# Minibinder design against bacteriohemerythrin from Solidesulfovibrio

Target sequence (possibly a single domain): MALLAWSDRLSVNIAEIDNQHHKLVDMVNELHDAMKSGKAETVLMRIVKELKQYAATHFALEEKYMKGNNYPEYQIHKTEHDKFVAKVVQVESDCNKGKCAMSMDILSFLSGWLVNHIKGTDKKYGPFLNNCGIH

Starting binder: SKLMERMVELFERFVREVQEAESEEELTRTLERFNRDMLNALKNSPEGKSPFNQLLALVLMIMAAPIVEMFKQAMRAQ

This is the structural model for those sequences.
Amino acid sequence: MALLAWSDRLSVNIAEIDNQHHKLVDMVNELHDAMKSGKAETVLMRIVKELKQYAATHFALEEKYMKGNNYPEYQIHKTEHDKFVAKVVQVESDCNKGKCAMSMDILSFLSGWLVNHIKGTDKKYGPFLNNCGIH
Amino acid sequence: SKLMERMVELFERFVREVQEAESEEELTRTLERFNRDMLNALKNSPEGKSPFNQLLALVLMIMAAPIVEMFKQAMRAQ
């Protein structure tokens, strides 16, 4: 049984977004299965690549709607997105070269960034897009 | 390993809690708790210094944020 099963309750009735969400569900279940079976090492770098691509696609969609709707803090959000992607790219590169050392400071920064991004979206960006018919 | 088992437990609990959440605020709190507990699991284990375990924890935390967003968007669509 999958850890996270897709169901119609997860649909936002926008095919492009639902397709992105399906890929996320697949990645969740794939990584969880690998962790349970002791095979996480065999899939982790591919999942890093997939998450990088997922984040790039998601951020690009957010930036498109911010720019297209003249969202006042567009440049600030784009700068934060670029910093996050650059850090993930650097981690991927270091790991591919056998230099995958990461400090707790980096982990705390990235986890804090993710939480703050979610909260910022809820307060400013989420309501803005909902008024434009975007979820 | 003990750390791997803990990370699996934390991730399984996170996924269960987002499925049970009744509000966007609860989803945000669930993400905060998961990230805090994951960072603490790394700090409290000698295996937490392993580059592999650090990367795995990062990937799990990177995954958790869009999972929360997916559930929030689904709530808004209802």

None of these binders was made or assayed; all structures and binding effects are predictions.

## 1. L31F/F52W/V68I

Variant L31F/F52W/V68I was predicted to be affinity-preserving, so the starting binder remained the template, the best design so far. The binder's Phe31 reached beyond target Val115 to Leu114 and Ile118, and its Ile68 also met Ile118. Trp52 kept target Leu44 but lost Ala40 and Glu41, which phenylalanine had touched. The larger side chains brought no net benefit.

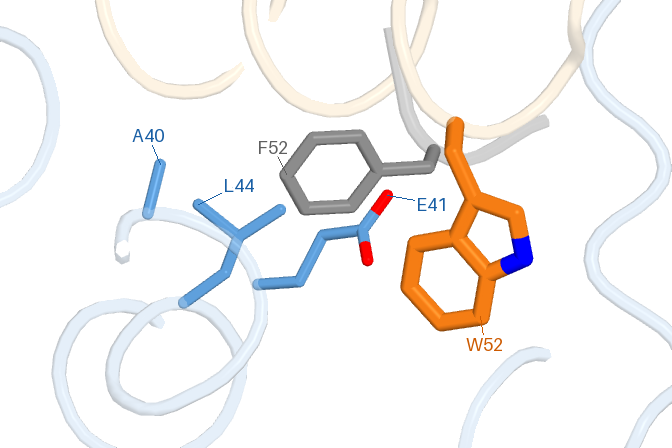
F52W near target Ala40, Glu41 and Leu44, with the old side chain gray, the new one orange and target residues blue. Dashes in these pictures mark polar contacts in a single prediction; the description keeps to bonds found in a majority of the models.

## 2. V59A

Following V59A, predicted binding was enhanced, and this candidate became the template. Valine in the binder's third helix had rested against target Leu44, whereas alanine only grazed Leu31, Leu44 and Leu51. Elsewhere, binder Asn35 and Glu69 gained hydrogen bonds to target Ser111 and His58, respectively. The smaller side chain may have let this particular binder settle differently, since local packing alone did not explain the gain.

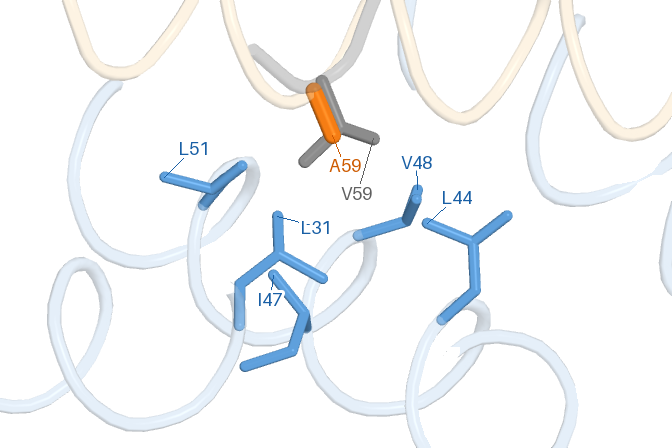
V59A amid target Leu31, Leu44 and Leu51.

## 3. M63H/V68I/Q73L

As long as M63H/V68I/Q73L was included, the binder was expected to underperform the template. Its His63 kept methionine's contacts with target Met27, Val28, Leu31 and Leu51 and hydrogen-bonded to the backbone there, but placed a polar ring in a greasy pocket. Leu73 traded glutamine's hydrogen bonds to target His21 and His135 for contact with Leu129. Position 68 still only brushed target Ile118. Burying histidine was a plausible cost, though it was not tested alone.

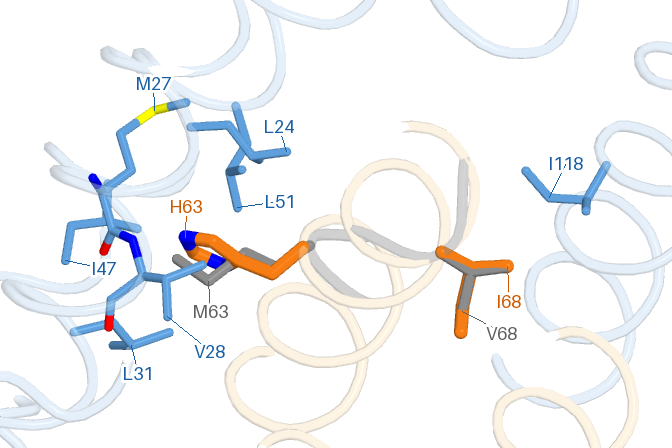
M63H and V68I with target Met27, Val28, Leu31, Leu51 and Ile118.

## 4. M4I/Q54R/P66G

With M4I/Q54R/P66G, predicted affinity rose, and all three substitutions entered the template. The binder's Ile4 retained contact with target Met35. Arg54 kept glutamine's contact with target Leu107, reached Met104 and hydrogen-bonded to the Met102 backbone. Gly66 gave up most of proline's packing against target Leu24 and Tyr54. Arginine's reach or the removal of a proline from the third helix could have helped, but their effects were not separated.

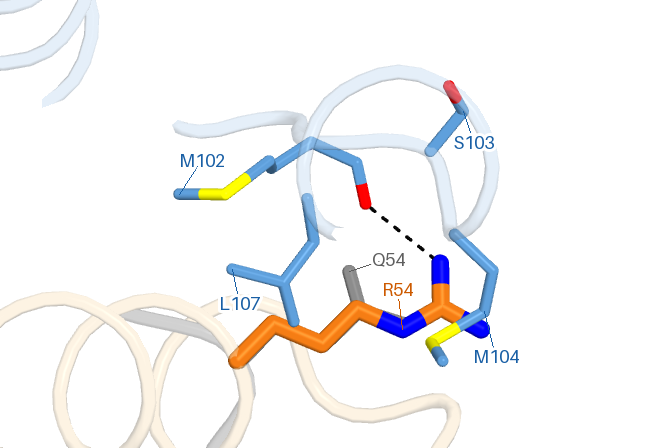
Q54R beside target Met102, Met104 and Leu107.

## 5. A74E

After A74E, the binder showed parity with the template in computed affinity. Glutamate touched target Leu10 just as alanine had, while binder Met70 lost that contact. The new charge found no salt-bridge partner and could probably remain in solvent.

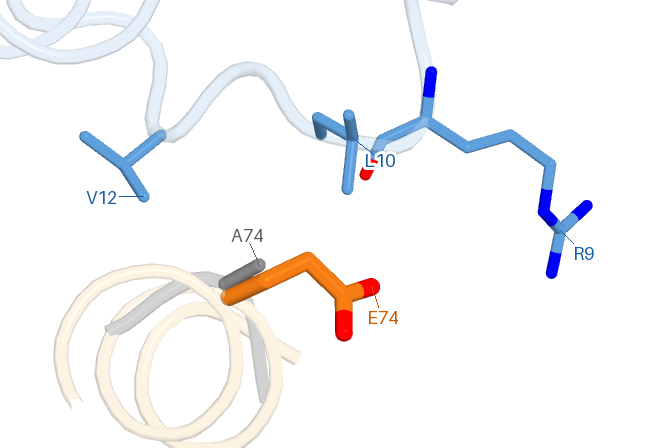
A74E near target Arg9, Leu10 and Val12.

## 6. F71Y

Variant F71Y was modelled as affinity-preserving and was not adopted. The binder's ring lay against target Leu4 and Leu10 in both forms, although its Gln19 lost contact with Leu4. The added hydroxyl formed no hydrogen bond to the target, suggesting that the ring did the useful work.

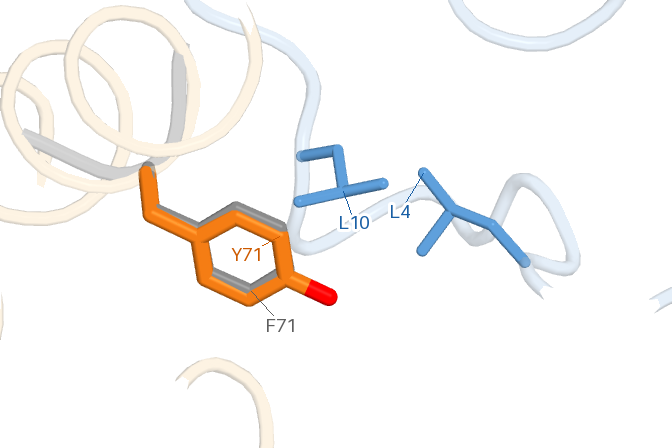
F71Y against target Leu4 and Leu10.

## 7. N35V/E69R/M70R

Following N35V/E69R/M70R, predicted binding was reduced, and the template was kept. The binder's Val35 exchanged hydrogen bonds to target Ser111 for contact with Val115. Arg69 turned a like-charge pairing with target Glu62 into a salt bridge but lost Ile118. Arg70 hydrogen-bonded to target His21, Tyr54 and His58 while giving up methionine's contacts with Leu10 and Val25. The new polar bonds may not have repaid the lost packing and the cost of stripping water from neighboring arginines.

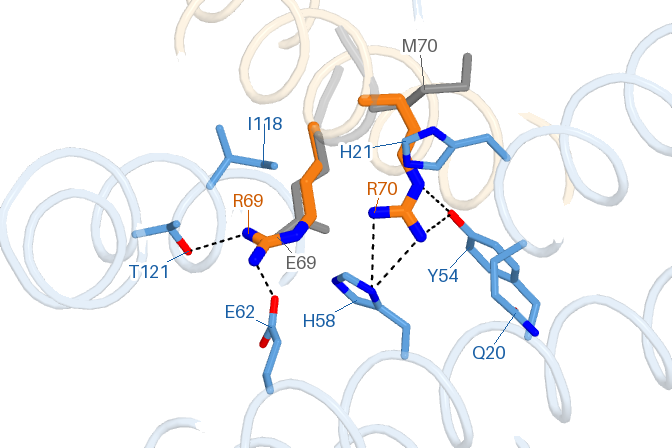
E69R and M70R near target His21, Tyr54, His58 and Glu62.

## 8. L60Q/M63L/Q73A

With L60Q/M63L/Q73A included, the binder was expected to track the template closely. Its Gln60 kept target Met35 but lost Leu31, and Ala73 replaced a glutamine that by now made only marginal contacts. Leu63 reproduced methionine's packing against target Met27, Val28, Leu31 and Leu51. Set beside the histidine in candidate 3, this suggested that the pocket preferred a nonpolar occupant.

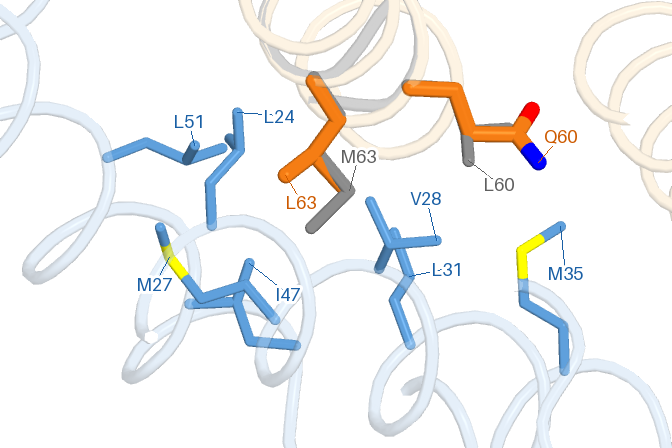
M63L and L60Q with target Met27, Val28, Leu31, Met35 and Leu51.

## 9. K72Y

With K72Y, computed affinity stayed about where it was. Tyrosine remained against target Asp122 but could not form lysine's salt bridge. That bridge therefore appeared dispensable, as charge pairs exposed to water often are.

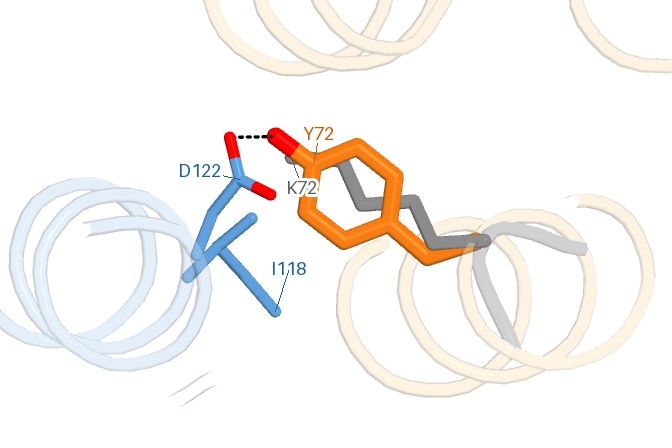
K72Y beside target Ile118 and Asp122.

## 10. E12D/Q19R/L55I

After E12D/Q19R/L55I, the binder showed no clear change in predicted affinity. Its shorter Asp12 kept the hydrogen bond to target His32 but lost Leu3 and the Lys36 salt bridge. Arg19 swapped contact with target Leu4 for a hydrogen bond to the Leu3 backbone. Ile55 stayed against target Leu44 and Met102, exchanging Val48 and Cys95 for Val91 and Cys100, so this hydrophobic patch seemed to accept either branching pattern.

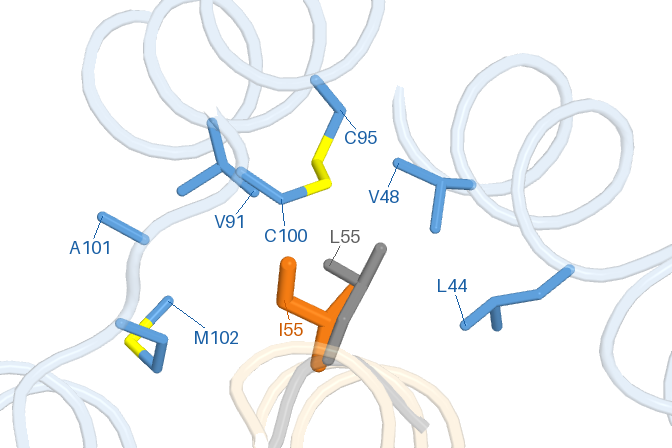
L55I among target Leu44, Val48, Val91, Cys95, Cys100 and Met102.

## 11. L39N

Variant L39N was predicted to be affinity-preserving. Leucine in the binder's second helix had lain against target Leu107 and Ser108, which asparagine scarcely reached. Binder Asn35 also lost its hydrogen bonds to target Ser111, while Ile62 gained contact with target Leu114. This stretch of the second helix apparently contributed little.

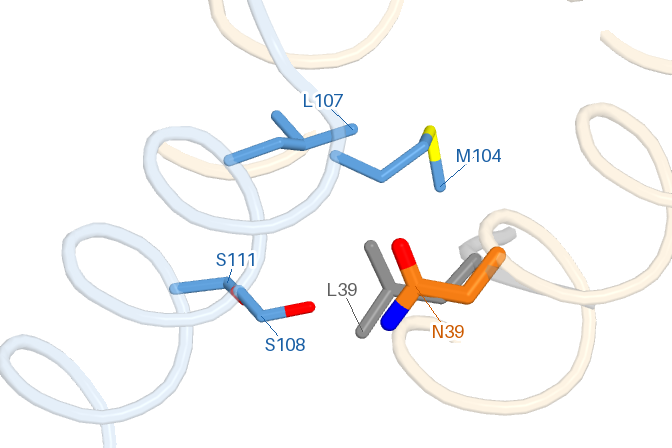
L39N near target Met104, Leu107, Ser108 and Ser111.

## 12. V8L/N35L/A59V

Following V8L/N35L/A59V, modelled binding was essentially unaltered. The binder's Leu8 added target His32 to valine's contacts with Met35 and Lys36, while Leu35 gave up the hydrogen bonds to target Ser111. The restored Val59 met target Leu44 and Leu51. Either alanine's earlier advantage depended on its surroundings, or the accompanying substitutions offset its loss. The template kept Ala59.

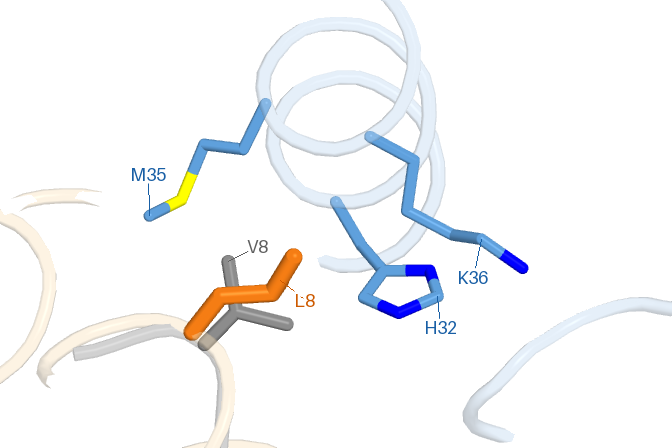
V8L beside target His32, Met35 and Lys36.

## 13. F52M/K72S/Q73A

As long as F52M/K72S/Q73A was included, the binder was expected to stay level with the template. Its Met52 lost the ring's contacts with target Ala40 and Glu41 and only skimmed Leu44. Ser72 gave up the salt bridge to target Asp122, and position 73 remained loosely engaged. As in candidates 1 and 9, neither phenylalanine at 52 nor lysine at 72 seemed essential.

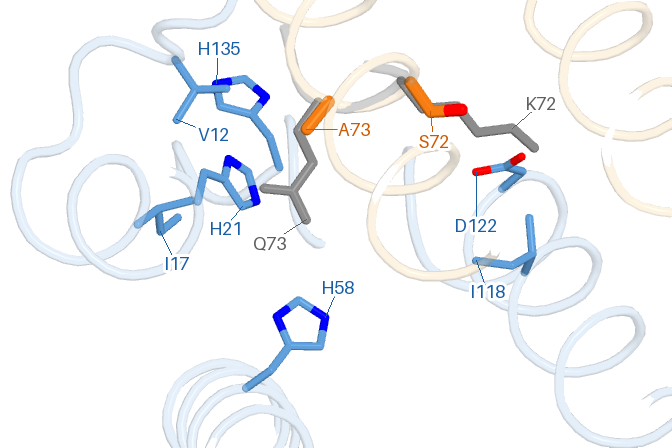
Q73A and K72S near target Val12, His21, Asp122 and His135.

## 14. N35R

With N35R, predicted affinity held roughly steady. Arginine kept a hydrogen bond to target Ser111, bonded to Ser108 as well and extended along Gly112 and Val115. Meanwhile, binder Arg54 and Leu60 lost target Leu107 and Leu31, respectively. A richer network here brought no gain, perhaps because water satisfied these serines equally well.

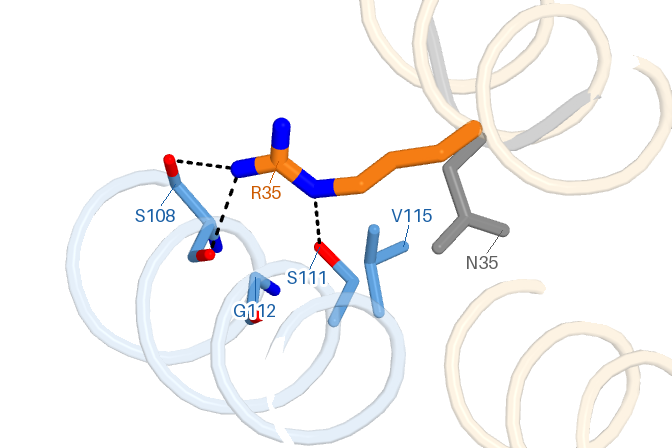
N35R along target Ser108, Ser111, Gly112 and Val115.

## 15. V15I/E24H/A77L

After V15I/E24H/A77L, the binder showed parity with the template in modelled affinity. Its Ile15 matched valine's contacts with target Leu3 and Leu4, and Leu77 added target His135 to Val12. His24 removed a negative charge near target Asp122, to which binder Thr28 now hydrogen-bonded. These favorable-looking changes may have been too peripheral to matter.

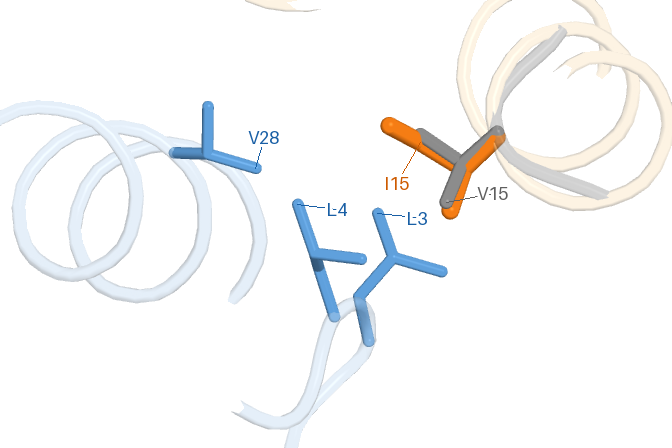
V15I near target Leu3, Leu4 and Val28.

## 16. E12Q/L56I/A65G

Variant E12Q/L56I/A65G was computed to be affinity-preserving. The binder's Gln12 retained target Leu3 and the His32 hydrogen bond but, being neutral, lost the Lys36 salt bridge. Ile56 kept target Met35 and Leu44 without Leu31, and Gly65 lost target Leu114. New contacts from binder Met7 to target Met35, and from binder Val68 and Lys72 to target Ile118, may have compensated.

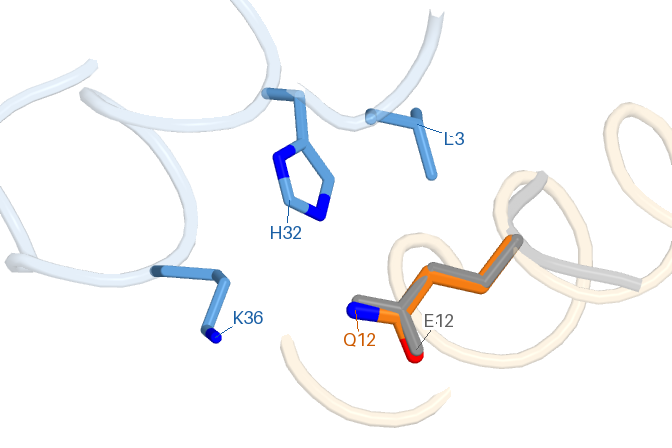
E12Q beside target Leu3, His32 and Lys36.

## 17. L60K

Following L60K, predicted binding was much the same. Lysine preserved leucine's contacts with target Leu31 and Met35, presumably through its hydrocarbon stem, with the charged tip left in water. Together with glutamine in candidate 8, this suggested that binder position 60 was partly exposed.

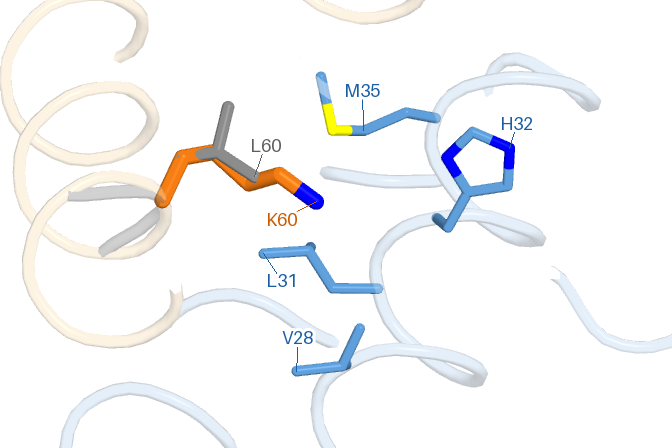
L60K near target Val28, Leu31, His32 and Met35.

## 18. I4V/M7Q/Q73A

With I4V/M7Q/Q73A included, the binder was expected to keep pace with the template. Its Val4 largely withdrew from target Met35, Gln7 lost methionine's faint contact with the same residue, and position 73 stayed marginal. This tolerance hinted that Ile4 had not been the main source of the gain in candidate 4.

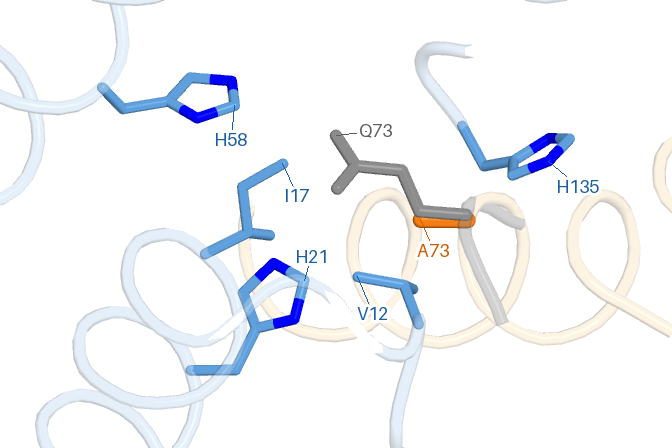
Q73A near target Val12, His21 and His135.

## 19. A59R/L60F/E69N

With A59R/L60F/E69N, predicted affinity fell sharply, and the template was kept. The binder's Arg59 pushed in against target Val48 and Leu51 and formed a salt bridge with Glu92. Phe60 retained target Leu31 and Met35, while Asn69 kept the hydrogen bond to target His58 but lost packing against it and Ile118. A long, charged side chain in the hydrophobic site that had held alanine or valine was the likeliest cause, although the other substitutions could have contributed.

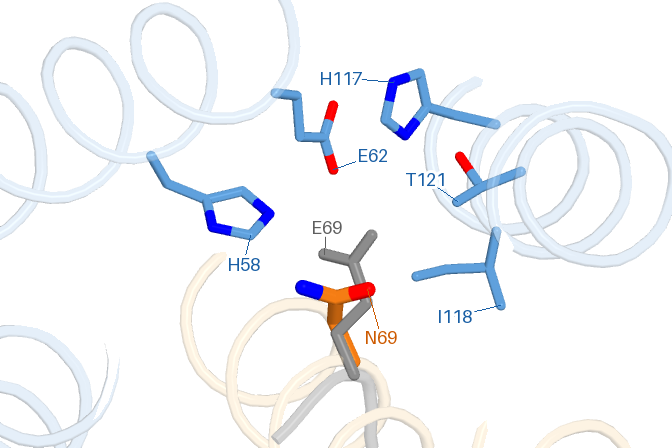
E69N near target His58, Glu62 and Ile118.

## Final design

The best design was candidate 4, which carried M4I/Q54R/V59A/P66G relative to the starting binder. It was predicted to bind far better than the start, with a confidently modelled interface.

Final sequence: SKLIERMVELFERFVREVQEAESEEELTRTLERFNRDMLNALKNSPEGKSPFNRLLALALMIMAAGIVEMFKQAMRAQ

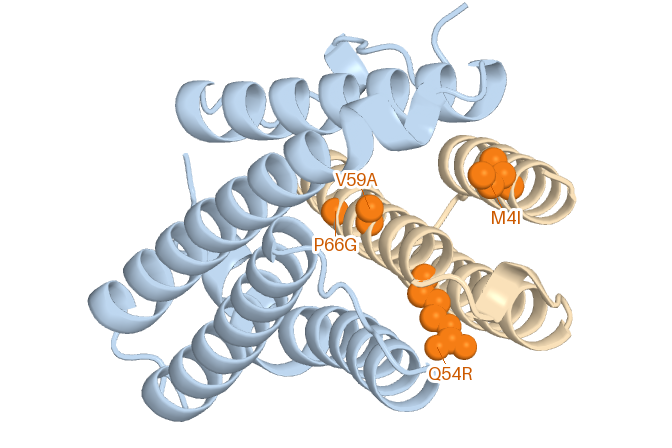
The final complex, with the target pale blue, the binder pale orange and side chains that differ from the start as orange spheres.

## What the target wanted from a binder

The predictions favored a largely nonpolar third helix laid along the target's hydrophobic surface. Binder Leu55, Leu56, Leu58, Ile62 and Met63 formed its center, covering target Val28, Leu31, Leu44, Leu51, Phe84 and Leu107. Ile67, Met70 and Phe71 extended it toward target Leu4, Leu10 and Val25, flanked by Phe11 and Val15 from the first helix. Leu58, Ile62, Ile67 and Phe11 were never varied, so their importance was inferred from contacts alone.

On the binder, the models favored a small residue at 59, where alanine gave the only gain traced to a single substitution. Methionine or leucine suited 63, leucine or isoleucine 55 and 56, and an aromatic ring 71. Arg54 and Gly66 were favored as part of a joint change. Positions 12, 35, 39, 60, 72, 73 and 74 accepted varied chemistry, and adding or removing hydrogen bonds and salt bridges among them generally made little predicted difference.

The main thing to avoid appeared to be polar or charged groups in the hydrophobic contact strip. His63, Arg70 and Arg59 each formed new polar bonds, yet each belonged to a candidate with weaker predicted binding, although none was tested alone.